# Designing a minibinder against a Paracoccus N-acetyltransferase

The site on this RimJ/RimL family protein N-acetyltransferase from Paracoccus posed a mixed chemical problem. Acidic side chains lay among aromatic rings and loops rich in glycine and proline, and a binder had to cover them without stranding polar groups away from water. All structures and outcomes here were computed, and none was checked experimentally.

Target sequence: MTALTDAPILKTDRLILRPPHLSDFDAFAAFYASPRAETLGGPFDRKEAWTEFAAAAGQWLLRGYGFWEITDRNSGANIGRAGIYHPDFWPEPELGWMIYGNSHEGRGIAQEAAIAARDGAARHCGITAPMSSIEAGNARSIALAERMGAHPDGEWETPYGPMLRFRHAKVAA

Starting binder: SVPEAKRAMGILYPAIKALNKRVDAVEDRAEARGGATPDERRELAALKSARSQARSEYVRNWFYVYENE

Computed backbone of the complex, before any changes:
Amino acid sequence: MTALTDAPILKTDRLILRPPHLSDFDAFAAFYASPRAETLGGPFDRKEAWTEFAAAAGQWLLRGYGFWEITDRNSGANIGRAGIYHPDFWPEPELGWMIYGNSHEGRGIAQEAAIAARDGAARHCGITAPMSSIEAGNARSIALAERMGAHPDGEWETPYGPMLRFRHAKVAA
Amino acid sequence: SVPEAKRAMGILYPAIKALNKRVDAVEDRAEARGGATPDERRELAALKSARSQARSEYVRNWFYVYENE
Repeated sequence: MTALTDAPILKTDRLILRPPHLSDFDAFAAFYASPRAETLGGPFDRKEAWTEFAAAAGQWLLRGYGFWEITDRNSGANIGRAGIYHPDFWPEPELGWMIYGNSHEGRGIAQEAAIAARDGAARHCGITAPMSSIEAGNARSIALAERMGAHPDGEWETPYGPMLRFRHAKVAA
Repeated sequence: SVPEAKRAMGILYPAIKALNKRVDAVEDRAEARGGATPDERRELAALKSARSQARSEYVRNWFYVYENE
């Protein structure tokens, strides 16, 4: 991949999943500083958020896959992220999703985005059966993984704490 | 040792979770009032520092296990 803008764009009924832009950083940083980021090992300050934001963009360039920004199809508003997390010390690619604001919860947005990201990662990036690591207290994300057809696959200690591991069903590339 | 690092992680994780709750409580009170007092700013700085140190130690033990297991 020669530029971040070469990353694939994914479309659903309500959403456009696109590569990250610098203008997304303020929304990302606000989320990462909030209590909502606790399940991700946070909260984080703005310096730490920049490091994570920049690393996620760098993963696209280095690996050819990463996180998409979730945007509302009509307004263009940034709702969150979904995609593949795979730093050097992660044992395998992980499908992840984050919704930045409570106002988007309970409307199936996370499921719509996560399915699109899973399928897009398989189709465009060759990531066909990723894992997800979910904190045991994160009932909403656990339920979502199960609705997507992922099954429990033990638990493991991550650098962000102990987590349940889920195995996503293989999706044809 | 790997067992010692794992035991440390088991202690540190609940401590980090407890520190998150304490930070949240102070921040919620300050927000409801429209800003943090000088005492609250000092308390937040101390809590955030302790949390940062605990997270760093957790990560250090995690990488020790990763390298040696």

Every substitution was made in the binder, on the best design so far, called the parent sequence.

## 1. Arg55Lys

Per the model, Arg55Lys probably enhanced recognition of the target. On binder helix 2, arginine had hydrogen-bonded to the backbone of target Gly41, Gly42 and Pro43 while resting against Gly42. Lysine kept the bonds without the packing, so the contacts did not explain the gain. Lys55 was carried forward.

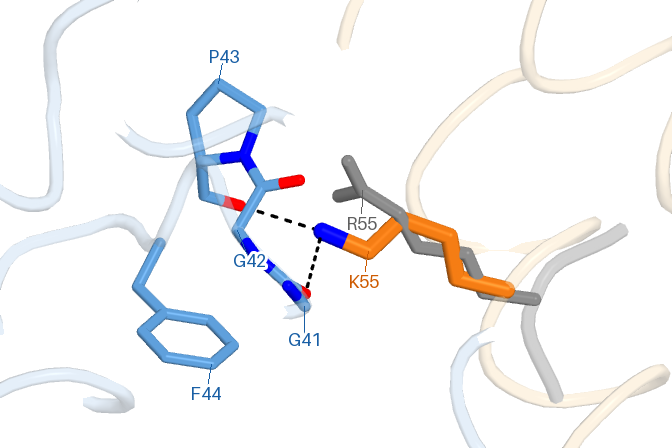
Arg55Lys, with the old side chain gray, the new one orange, and target Gly41 to Phe44 blue. These views use one predicted model apiece and draw its polar contacts as dashes; only those that persist from model to model count as bonds in the text.

## 2. Tyr58Glu and Phe63Trp

When Tyr58Glu and Phe63Trp were introduced, the predicted complex was much weaker. On binder helix 2, Tyr58 had hydrogen-bonded to target Glu157 and touched Pro159 and Gly161, while binder Phe63 met target Phe89. The variant could not be placed reliably. Repulsion between glutamates was plausible, but tryptophan's bulk could also have contributed.

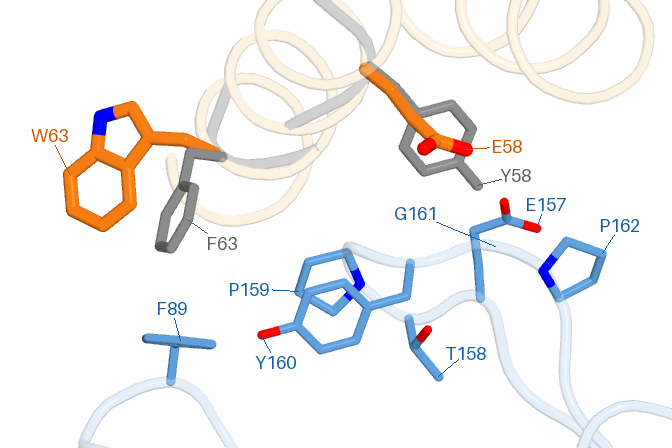
Tyr58Glu and Phe63Trp overlaid on the parent's pose, near target Phe89 and Glu157 to Pro162.

## 3. Tyr13Leu

With Tyr13Leu in the parent sequence, modelled binding was greatly weakened. The tyrosine, on binder helix 1, had hydrogen-bonded to target Glu135 and lain against Gly161 and Pro162. No dependable arrangement emerged with leucine, perhaps because it lacked both the hydroxyl and the flat ring.

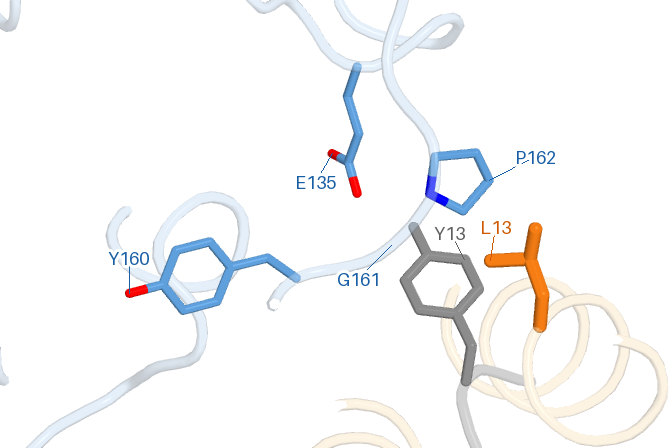
Tyr13Leu beside target Glu135, Gly161 and Pro162.

## 4. Lys17Asn

Predicted affinity for the Lys17Asn variant fell sharply. The helix 1 lysine had formed a salt bridge with target Glu135. Asparagine, shorter and neutral, could not supply that charge pairing, which may explain why the binder's placement became uncertain.

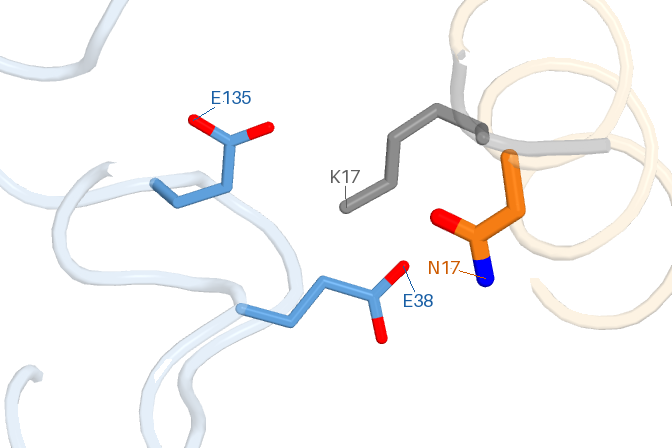
Lys17Asn near target Glu38 and Glu135.

## 5. Lys55Val and Trp62Thr

Given Lys55Val and Trp62Thr, the binder was expected to bind far worse. On helix 2, Trp62 had packed against target Phe89, Glu157, Thr158 and Pro159 and hydrogen-bonded to the Glu157 backbone. Its indole and the lysine's amine disappeared together, leaving no trustworthy complex and no way to divide the blame.

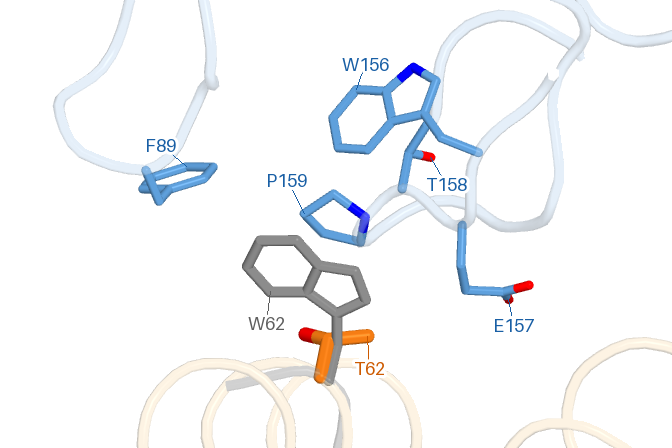
Trp62Thr superimposed on the parent's pose, near target Phe89 and Trp156 to Pro159.

## 6. Lys55Leu

Carrying Lys55Leu, the binder engaged the target much less readily in the model. Leucine's side chain could not replace the hydrogen bonds to the target's Gly41 to Pro43 backbone, a likely reason that no clear binding mode appeared.

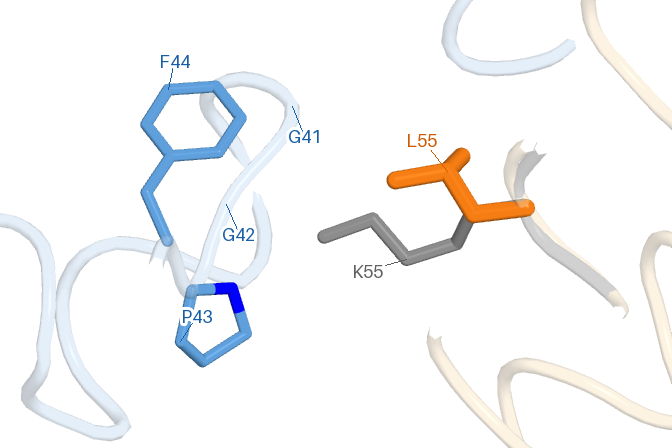
Lys55Leu laid over the parent's pose, beside target Gly41 to Phe44.

## 7. Lys55Gly

According to the model, Lys55Gly probably impaired recognition severely. Glycine left no side chain to reach the target loop, and the docking was unresolved. Its flexibility may also have loosened binder helix 2.

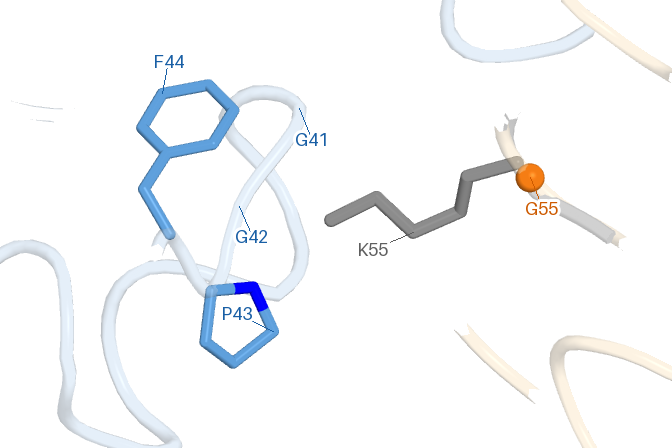
Lys55Gly mapped onto the parent's pose, near target Gly41 to Phe44.

## 8. Tyr13Val and Lys55Tyr

With Tyr13Val and Lys55Tyr introduced, the computed complex was far weaker. The replaced residues had hydrogen-bonded to target Glu135 and the Gly41 loop, respectively. Valine may have been too short or tyrosine too bulky, but the new geometry was too uncertain to tell.

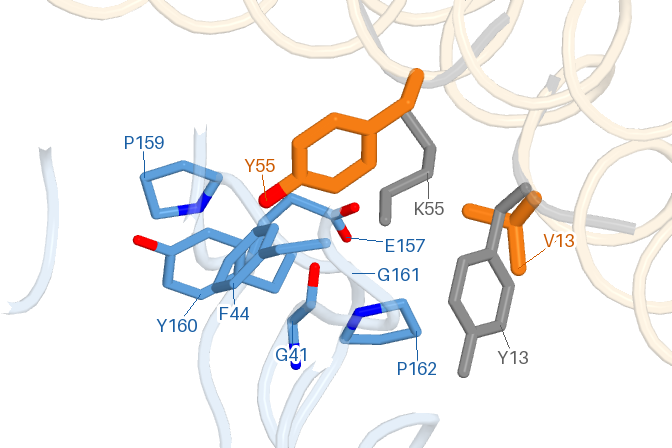
Tyr13Val and Lys55Tyr overlaid on the parent's pose, near target Gly41, Phe44, Gly161 and Pro162.

## 9. Tyr13Phe and Trp62Ala

When Tyr13Phe and Trp62Ala entered the parent sequence, predicted binding dropped steeply. Phenylalanine lacked the hydroxyl that had met target Glu135, and alanine removed the ring lying against target Phe89 and Pro159. No convincing fit remained, though this pair could not show whether the hydroxyl mattered by itself.

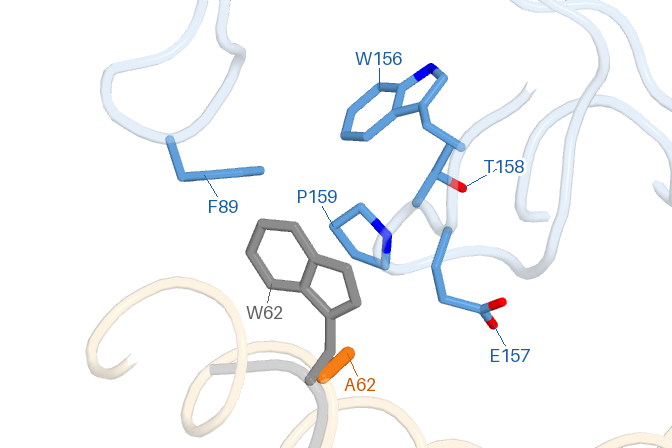
Trp62Ala placed on the parent's pose, near target Phe89 and Trp156 to Pro159.

## 10. Lys55Asn

Computed affinity for the Lys55Asn variant went far down, and its orientation on the target was unclear. Asparagine can donate hydrogen bonds, so polarity alone seemed insufficient. The target's Gly41 loop probably called for the reach or positive charge shared by lysine and arginine.

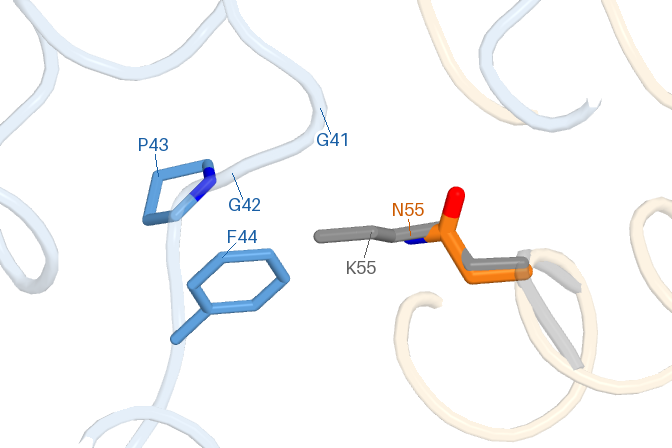
Lys55Asn superimposed on the parent's pose, beside target Gly41 to Phe44.

## 11. Phe63His

Given Phe63His, the binder was predicted to bind much worse. Histidine did not maintain phenylalanine's contact with target Phe89, and binder Tyr66 lost its packing there too. The more polar ring may have unsettled this hydrophobic cluster.

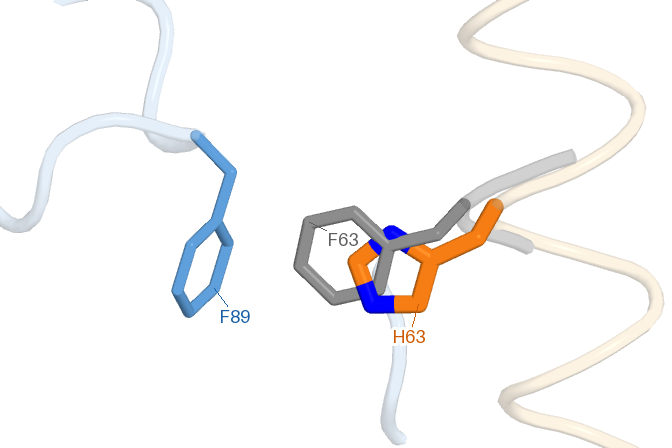
Phe63His beside target Phe89.

## 12. Phe63Leu

With Phe63Leu, the modelled binder bound about as before. Leucine also lacked lasting contact with target Phe89, but binder Tyr66 kept its own. This suggested that hydrophobic character at position 63 mattered more than direct contact. The parent sequence retained Phe63.

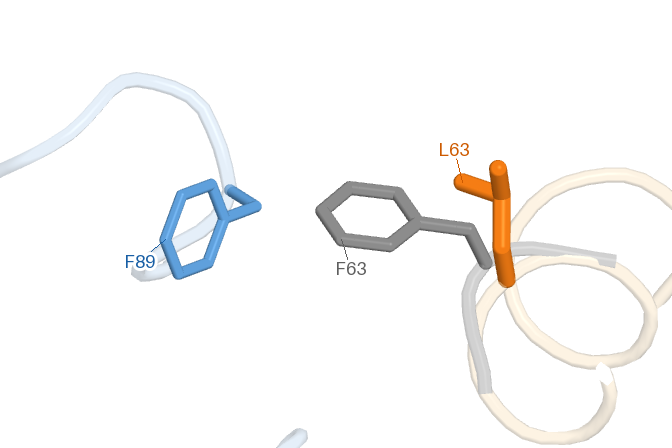
Phe63Leu beside target Phe89.

## 13. Met9Leu and Trp62Phe

Per the model, Met9Leu with Trp62Phe probably impaired recognition greatly. Met9, on binder helix 1, had leaned against target Glu157. Phenylalanine lacked the indole NH that could bond to that residue's backbone, a possible cause, although leucine's branching might also have hurt. The variant's contacts could not be assigned reliably.

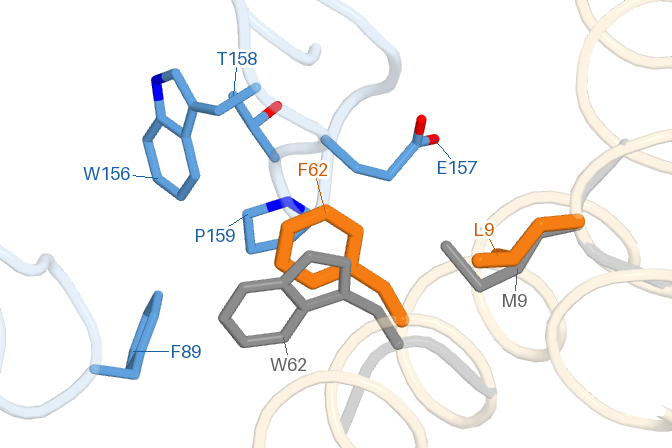
Met9Leu and Trp62Phe overlaid on the parent's pose, near target Phe89 and Trp156 to Pro159.

## 14. Asn20His

When Asn20His was introduced, the predicted complex was tighter. Both residues packed from binder helix 1 against target Glu38. The imidazole may have offered a broader surface, but the unchanged contact gave no clear explanation. His20 joined Lys55 in the parent sequence.

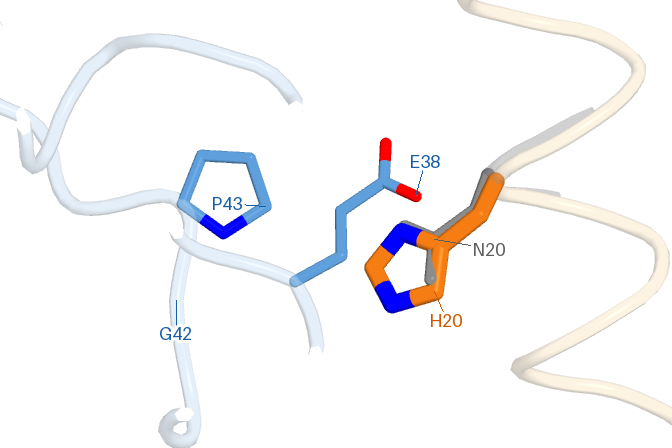
Asn20His near target Glu38, Gly42 and Pro43.

## 15. Pro14Ile and Tyr58Arg

Adding Pro14Ile and Tyr58Arg to the parent sequence improved modelled binding. Arginine replaced tyrosine's hydrogen bond to target Glu157 with a salt bridge. It still touched target Gly161 and traded packing on Pro159 for hydrogen bonds to the Thr158 and Pro159 backbone.

Neither residue at binder position 14 touched the target consistently, but removing proline may have steadied helix 1. Either substitution could have helped, and both were carried forward.

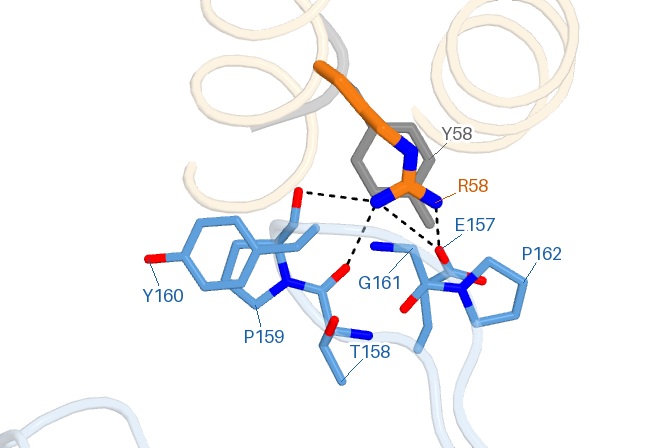
Tyr58Arg beside target Glu157 to Pro162.

## 16. Arg58Lys

Predicted affinity for the Arg58Lys variant plunged. Lysine preserved the charge, yet no well-defined complex emerged. Arginine's branched guanidinium could probably engage target Glu157 and the neighboring backbone together in a way that an amine could not.

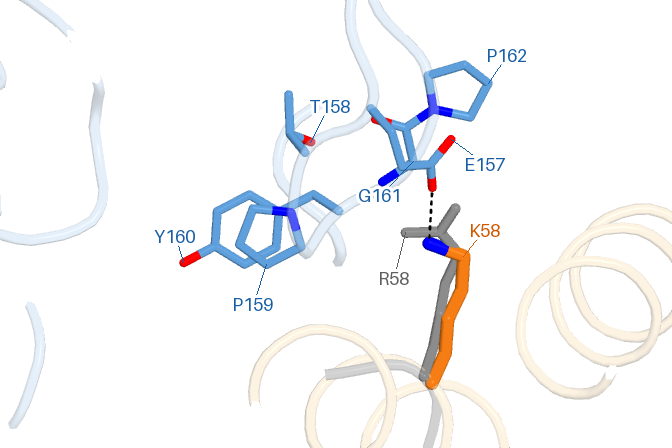
Arg58Lys beside target Glu157 to Pro162.

## 17. Met9Gln and Arg58Leu

Given Met9Gln and Arg58Leu, the binder was expected to bind far worse. It sat differently, with Leu58 against target Ala136 and binder Gln9 making no persistent contact. Both positions had let go of target Glu157, which may have caused the shift, but their effects could not be separated.

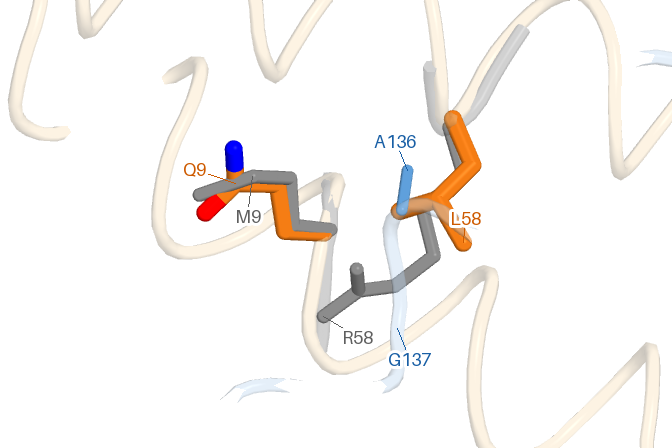
Met9Gln and Arg58Leu with target Ala136 and Gly137, the old binder overlaid on the new pose.

## 18. Tyr13Asn

Carrying Tyr13Asn, the binder was predicted to bind less readily. Asparagine hydrogen-bonded to target Glu157 instead of Glu135, and kept contact with Pro162 but not Gly161. Binder Arg51 gained a salt bridge to target Glu38, and binder Arg58 gained packing and a backbone hydrogen bond with target Tyr160.

Those gains apparently did not offset the losses, as binder Met9, Lys17 and His20 parted from target Glu157, Glu135 and Glu38, respectively. Tyr13 was retained.

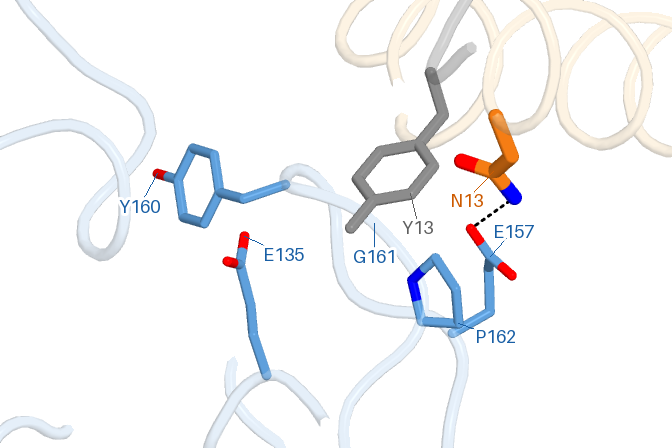
Tyr13Asn near target Glu135, Glu157 and Tyr160 to Pro162.

## What the predictions favored

Design 15 was best overall, combining Pro14Ile, Asn20His, Arg55Lys and Tyr58Arg. Its interface was confidently modelled, and its predicted binding was far better than the starting binder's.

Final binder: SVPEAKRAMGILYIAIKALHKRVDAVEDRAEARGGATPDERRELAALKSARSQAKSERVRNWFYVYENE

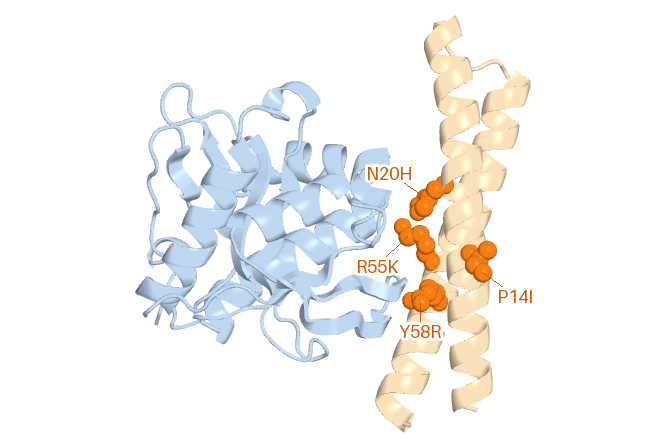
The final complex, with the target pale blue, the binder pale orange and the substituted side chains as orange spheres.

The predictions favored long, positive side chains matched to their surroundings: binder Lys17 for target Glu135, binder Lys55 for the target's Gly41 loop, and binder Arg58 for target Glu157 and the adjacent backbone. Lysine and arginine were not interchangeable, since positions 55 and 58 had opposite preferences.

Rings carried much of the remaining interface. Binder Tyr13 combined packing with a hydrogen bond, and binder His20 outperformed asparagine against target Glu38. Around target Phe89, the favored binder had Trp62, Tyr66 and either phenylalanine or leucine at 63. Trp62 and Met9 were only changed in pairs, and Tyr66 never, so their individual importance remained uncertain.

The predictions argued against neutral replacements at binder positions 17 and 55, smaller nonaromatic residues at 13, lysine at 58 and histidine at 63.